Minibinder variants against an Actinoplanes YbaB/EbfC family protein

The target is a YbaB/EbfC DNA-binding family protein from Actinoplanes: MTETADRVANQALRNDLEDVYGRYEELRSGVDELQRSIATMRVSAASPDGAVHATVNADGDLIGLRLDQHACREWNVDTLARVIVETVQHASAGKHRQVEHLVTTHRPPDEAAAA

The starting design is a 64-residue minibinder: SREELEREYAALGEVIARHEALERILVRDGPGSPMVRALVGDAVRSREKAIRLRARVLRDIRAS

Computed backbone of the complex, before any changes:
Amino acid sequence: MTETADRVANQALRNDLEDVYGRYEELRSGVDELQRSIATMRVSAASPDGAVHATVNADGDLIGLRLDQHACREWNVDTLARVIVETVQHASAGKHRQVEHLVTTHRPPDEAAAA
Amino acid sequence: SREELEREYAALGEVIARHEALERILVRDGPGSPMVRALVGDAVRSREKAIRLRARVLRDIRAS
Repeated sequence: MTETADRVANQALRNDLEDVYGRYEELRSGVDELQRSIATMRVSAASPDGAVHATVNADGDLIGLRLDQHACREWNVDTLARVIVETVQHASAGKHRQVEHLVTTHRPPDEAAAA
Repeated sequence: SREELEREYAALGEVIARHEALERILVRDGPGSPMVRALVGDAVRSREKAIRLRARVLRDIRAS
């Protein structure tokens, strides 16, 4: 084998190794950011009239609920309960969409050049 | 040198193990959306390149 061919092969190997290390760090950093964003996620929804506000976390746990006084005074208990459940369901649906969006945002760039 | 190649071999082993751990986290703890599956695919592709490079380094070690 020629000495020049060996040097080109060694340089190509070193470049490939650096690329792999760099791609790993980019991927790890993006996943770490995604995990932190999910861990701190809070998604809220309101009933159509704004009388009920519900907040869920990434796991779907209800972590906040606000009721306006007029709903508490004017609605029967069954109506209030139904609107609360519906509002929580809306917050949960928004949570699913937000999780999907965060994943898209944190995906590392691909080799996207058309080649 | 052979000593440099052996260091690179060990370092690539570490990178491969880190990719596998990341893939497990994404599969186990991530939501099962198409976007999470794409991230897993990106990690698998990167790990496979590291595996090929490690095999190339091993061949160079054995030839030295």

The site on the target is mostly helical. One stretch, from A12 to I38, mixes nonpolar and aromatic residues such as L17, Y21, Y24 and V31 with charged ones such as D16 and R23. A second runs from V99 to H106 and continues into a loop bearing R107, P108 and D110. The binder has two helices joined by a loop, and its starting sequence cannot be placed on the target with confidence. All structures and binding effects described here are computed, not measured. Each variant carries binder mutations made in the parent sequence, meaning the best design so far, and is compared with that parent.

The V15L+L39F variant shows a large rise in predicted binding. The binder now takes a defined pose, with L15 in helix 1 against target V20, Y21 and Y24. In helix 2, F39 lies between target L27, G30 and V31 on one side and H106, R107 and P108 on the other. Both larger side chains plausibly bury more nonpolar surface, although their shares of the gain cannot be separated. This variant becomes the parent sequence.

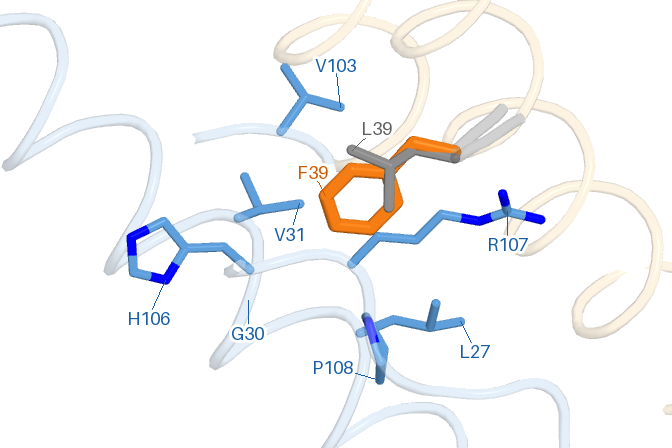
Binder L39F, with the old side chain in gray, the new one in orange, and target residues including L27, V31, H106 and R107 in blue. In every panel, a dashed line is a polar contact in that particular model; a bond that most other predictions lack is treated as absent in the text.

Carrying L15W+S33R, the design is predicted to be a much weaker binder than the parent sequence. W15 keeps target Y21 and Y24 but trades V20 for E25, and binder I25 loses target V31 and Q35. Loop position 33, which only grazed target E100, now forms a salt bridge with target D59 and a hydrogen bond to the backbone of A58. The bulky indole may displace helix 1, or the arginine may pull the loop aside.

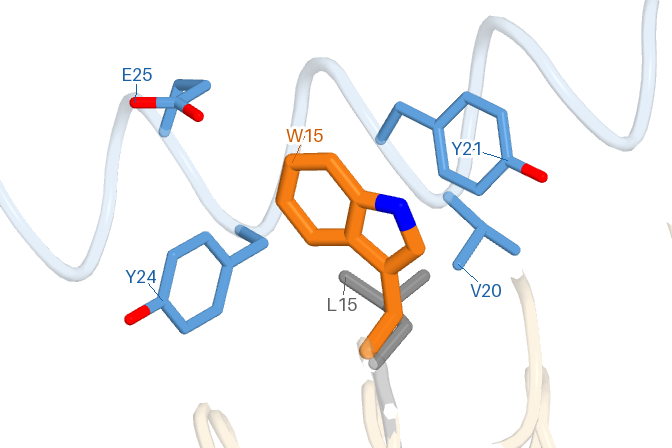
Binder L15W beside target V20, Y21, Y24 and E25.

Given E8M+F39I, modelled binding drops. In helix 1, M8 lies against target L13, R14 and L17 but gives up the glutamate's packing and hydrogen bond with target Y21. I39 rests only on target V103 and R107, suggesting that a short branched chain cannot span both stretches of the site. A new salt bridge from binder E4 to target R14 does not compensate.

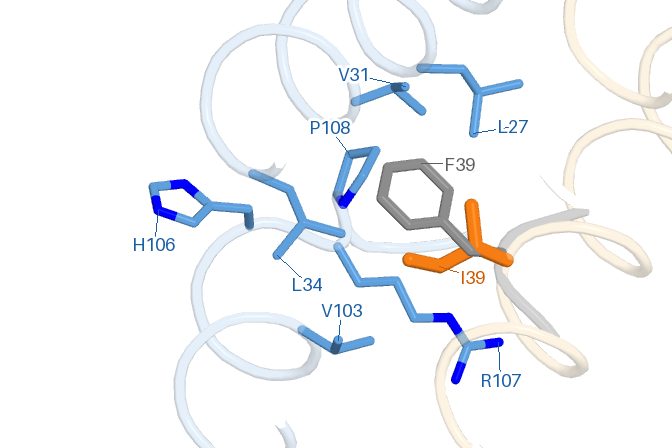
Binder F39I among target residues including L27, V31, V103 and R107.

With L15F+R56A, the binder is expected to hold the target far less firmly, and no reliable pose emerges. In the parent, R56 in helix 2 contacts target L13 and forms a salt bridge with target D16, which alanine cannot reproduce. A rigid ring at position 15 may also fit against target V20, Y21 and Y24 less well than leucine. Either mutation could be responsible.

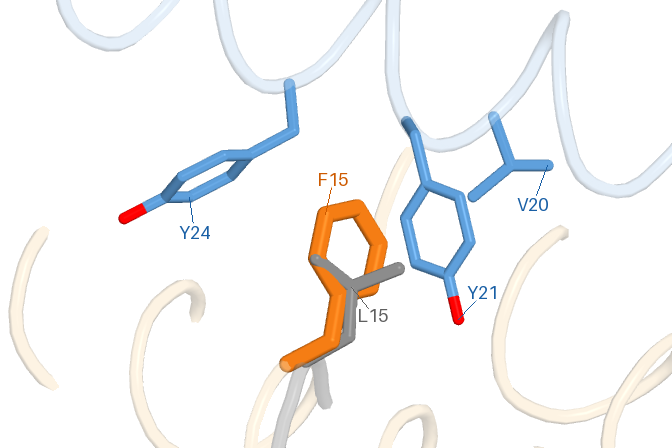
Binder L15F with target V20, Y21 and Y24.

According to the structural model, A11E+F39M decreases binding. Position 11 in helix 1 only brushes target Y21 with either side chain. M39 is marginally in contact with target L27, G30, V31, L34 and H106, a region where phenylalanine sat closely, so the flexible chain probably fills the space less well. Binder D42 also loses its salt bridge to target R23, while binder K49 gains one to target D19.

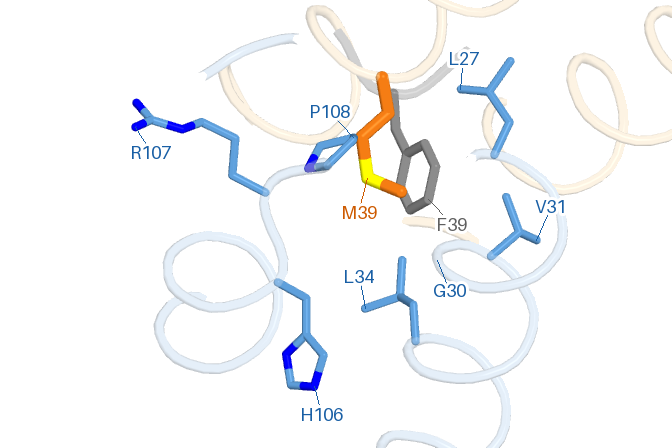
Binder F39M near target L27, G30, V31, L34 and H106.

One would expect the E8V+I25Y variant to bind more weakly than the parent sequence. V8 contacts target L13 and L17 but cannot hydrogen-bond to target Y21. Further along helix 1, Y25 retains target V31 and replaces packing against target Q35 with a hydrogen bond. The pose shifts, separating binder L12, L53 and R56 from target Y21, L17 and L13, respectively, so the cost may be spread across both helices.

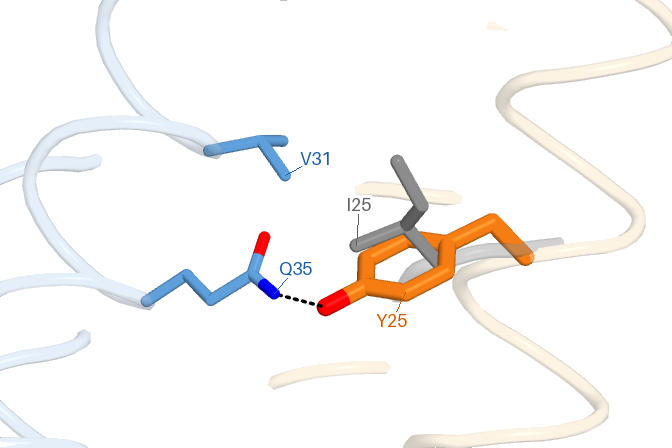
Binder I25Y next to target V31 and Q35.

For L26A+R45M, predicted binding goes down. Shortening L26 in helix 1 removes its contact with target V31, and binder L12 also loses target Y21. In helix 2, M45 takes a positive charge away from target R107 but makes no lasting contact itself. Any relief of repulsion appears too small to offset the lost packing.

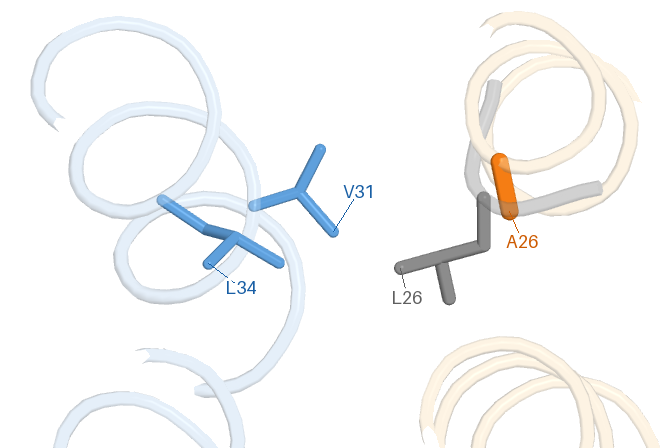
Binder L26A with target V31 and L34.

Carrying M35Y+L53Y, the design is computed to be a far weaker binder than the parent sequence, and its placement becomes uncertain. Both positions lie in helix 2, where the parent's M35 meets target V103 and T104 and its L53 meets target D16, L17 and V20. Tyrosine may be too bulky or too polar at one or both.

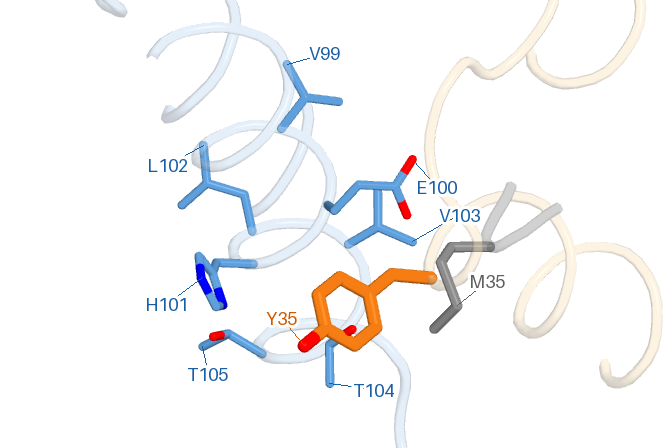
Binder M35Y, with the variant laid onto the parent's pose, near target E100, V103 and T104.

Given D42E+A50I, both in helix 2, computed binding drops sharply. D42 forms salt bridges with target R23 and R107, whereas E42 loses both and rests against target P108, which suggests that reach matters as well as charge. I50 firms up a marginal contact with target V20, and binder M35 gains target L34 and I38. However, binder E8 and L12 lose their packing against target Y21, perhaps because the added bulk pushes helix 1 away.

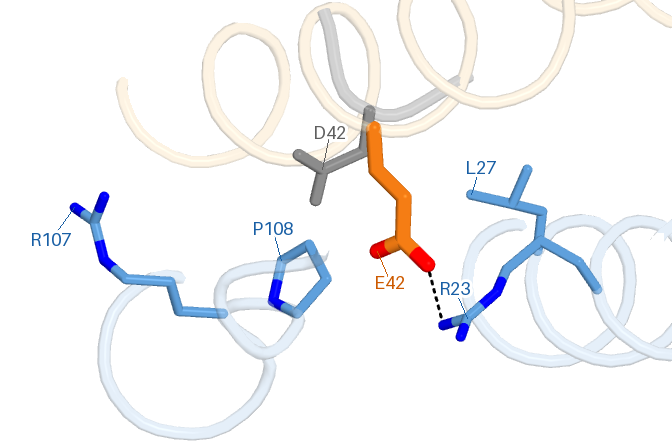
Binder D42E with target R23, L27, R107 and P108.

With F39I+A43E, the binder is predicted to grip the target much less firmly. I39 only skims target L34, V103 and R107, in place of the ring's broad contact. E43 in helix 2 remains at the edge of target L27, putting a charge beside a nonpolar residue. Helix 1 also loses packing against target Y21 and Y24. The loss exceeds that of E8M+F39I, possibly reflecting a cost of that charge.

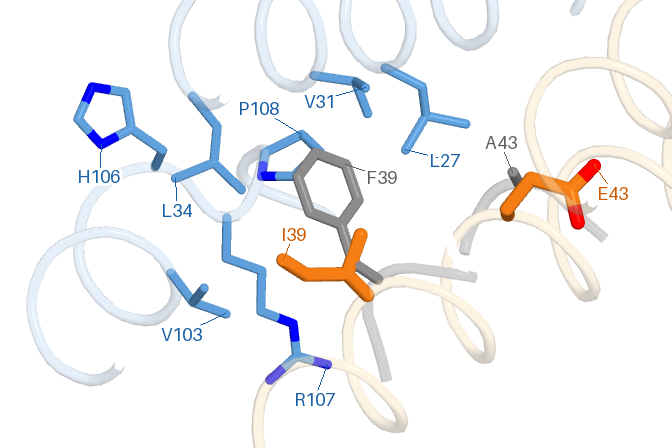
Binder F39I+A43E near target L27, L34, V103 and R107.

In the model, L26F+R56H decreases binding to the target. F26 keeps target V31 and adds L34, but H56 retains neither the contact with target L13 nor the salt bridge to target D16. Histidine is shorter than arginine and mostly uncharged, making position 56 the likelier source of the loss, although it is not tested alone.

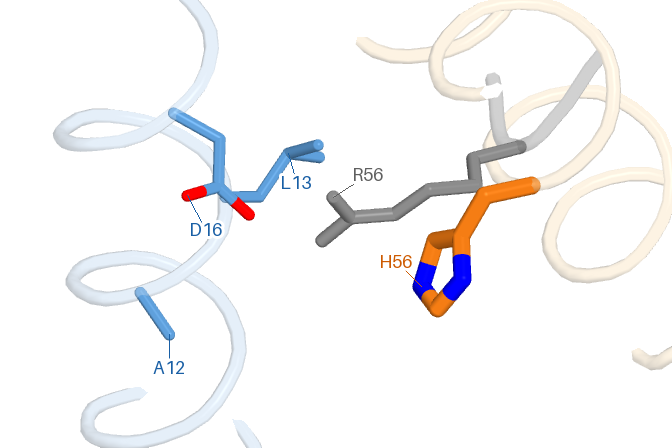
Binder R56H beside target A12, L13 and D16.

The S46A+D60R variant is expected to bind about as tightly as the parent sequence. Both positions are in helix 2. Residue 46 makes only glancing contacts, including target R23 and L27, before and after. Residue 60 exchanges a faint touch on target L13 for a hydrogen bond to target N10, which may be offset by packing lost at binder L22, I25 and R56. The parent remains V15L+L39F.

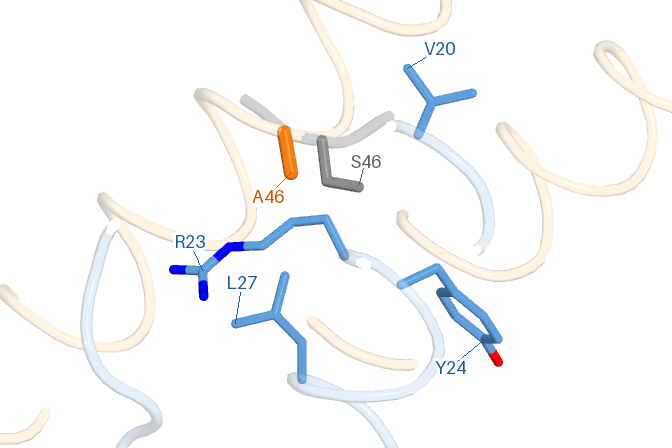
Binder S46A with target V20, R23, Y24 and L27.

For L26Y+A50W, predicted binding goes down steeply, and the binder has no dependable pose. In the parent, L26 sits against target V31 and A50 just reaches target V20. Large aromatic side chains may crowd these places, but there are no reliable new contacts to confirm this.

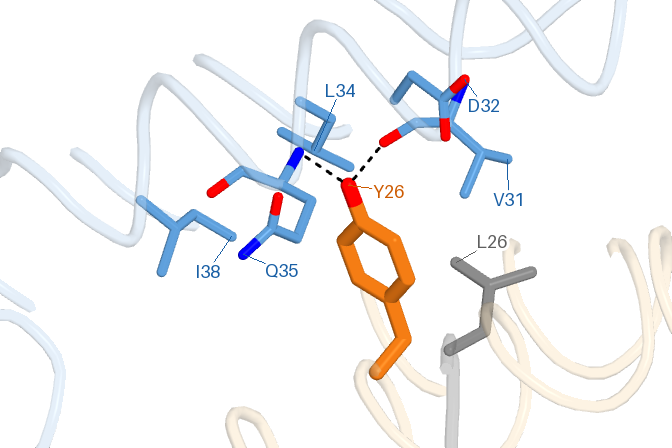
Binder L26Y near target V31, L34, Q35 and I38.

Carrying A38D+F39N, the design is modelled as a much weaker binder than the parent sequence. D38 in helix 2, like the alanine, hardly engages target R107 despite their opposite charges. N39 keeps only target R107 from the ring's former partners, and binder L12 loses target Y21. A small polar amide is probably a poor cover for target L27 and V31.

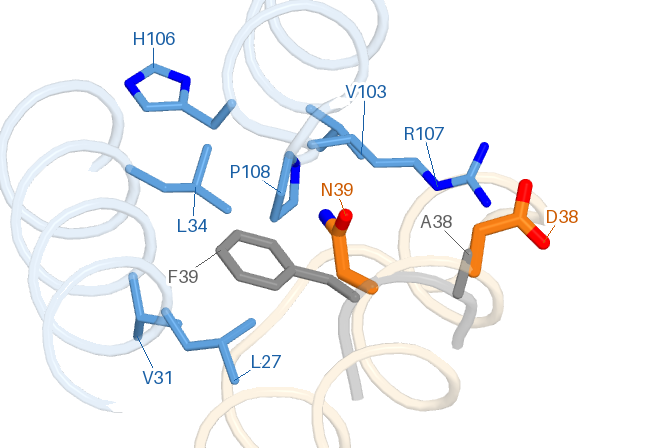
Binder A38D+F39N near target L27, V31, H106 and R107.

Given D29Y+F39M, predicted binding falls. At the end of helix 1, Y29 replaces a hydrogen bond to target Q35 with packing against target L34, Q35, I38 and V103. M39 again only grazes target L27, G30 and V31, and binder D42 loses its salt bridge to target R107. The new contacts, including a salt bridge from binder K49 to target D16, seem insufficient to replace the phenylalanine.

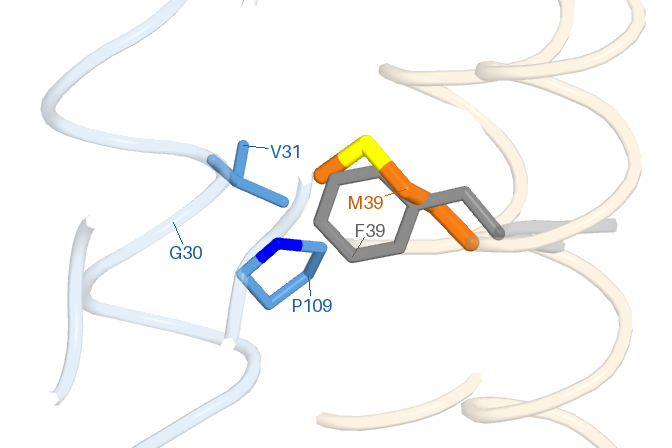
Binder F39M, with the parent laid onto the new pose, beside target G30, V31 and P109.

With D29I+D60A, the binder is predicted to hold the target more firmly. I29 gives up the hydrogen bond to target Q35 and settles against target L34 and I38, a nonpolar patch that should suit isoleucine better than aspartate. A60 has no persistent contact, where D60 brushed target L13. The contacts point to position 29, but removing the charge at 60 may also contribute. This variant becomes the parent sequence.

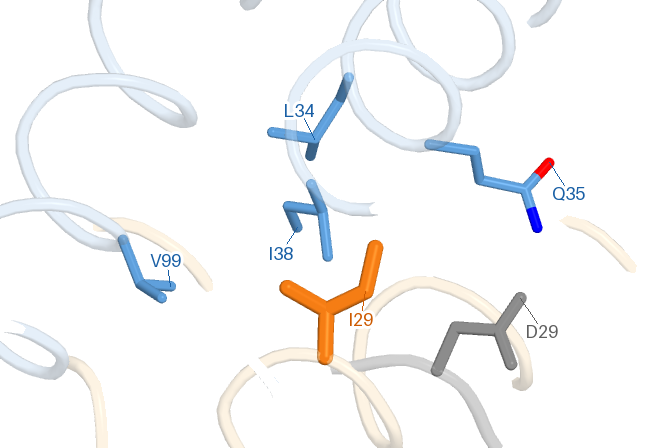
Binder D29I with target L34, Q35, I38 and V99.

According to the structural model, I29A+A50Y decreases binding relative to the new parent. The pose shifts, and A29 leaves target L34 and I38 for target A58 and V99, with a backbone hydrogen bond to target K95. Y50 presses against target V20, while binder E8 loses its hydrogen bond to target Y21 and binder L12 loses target L17 and Y21. Less bulk at 29, more at 50, or both could drive the movement.

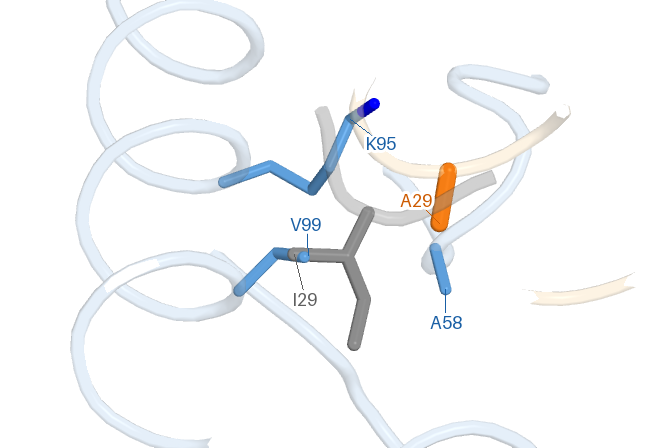
Binder I29A, with the parent laid onto the new pose, near target A58, K95 and V99.

One would expect the L15Q+F39E variant to bind far more weakly than the parent sequence, and it cannot be placed reliably. Glutamine replaces the leucine facing target V20, Y21 and Y24, and glutamate replaces the ring lying among target L27, V31 and V103. Burying polar or charged groups against these surfaces is probably costly.

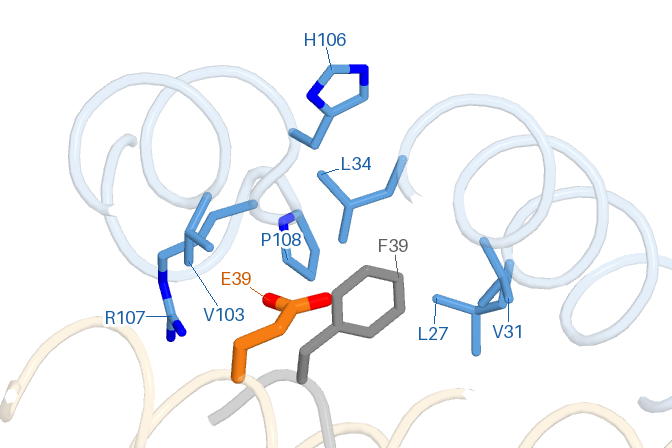
Binder F39E among target residues including L27, V31, V103 and R107.

The best design overall is V15L+D29I+L39F+D60A, with a confidently modelled interface and far better predicted binding than the start: SREELEREYAALGELIARHEALERILVRIGPGSPMVRAFVGDAVRSREKAIRLRARVLRAIRAS

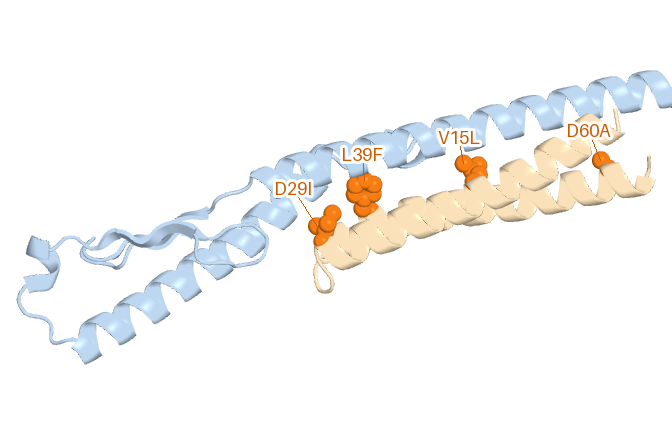
The final complex, with the target in pale blue, the binder in pale orange, and side chains that differ from the start as orange spheres.

The predictions favor a binder that covers the target's nonpolar helical face and bridges to its second stretch. Phenylalanine is preferred at binder position 39, between target L27, V31, V103 and H106 to P108, and leucine at position 15, against target V20, Y21 and Y24. Aliphatic side chains extend this surface, with binder L12, L22, I25, L26 and I29 following the target from L17 to I38. Binder M35 and V36 cover target V103, and binder L53 and V57 cover target L13. The favored polar pairings are binder E8 with target Y21, binder D42 with target R23 and R107, and binder R56 with target D16.

Because the mutations come in pairs, each positional preference is an inference, best supported at position 39. The predictions disfavor nonaromatic residues there, aromatic or polar residues at 15, bulky residues at 50, and changes that break the polar pairings or strip packing from 26 and 29. Positions 46 and 60 appear more tolerant. Overall, they favor preserving closely fitted hydrophobic packing over adding salt bridges at the edge of the site.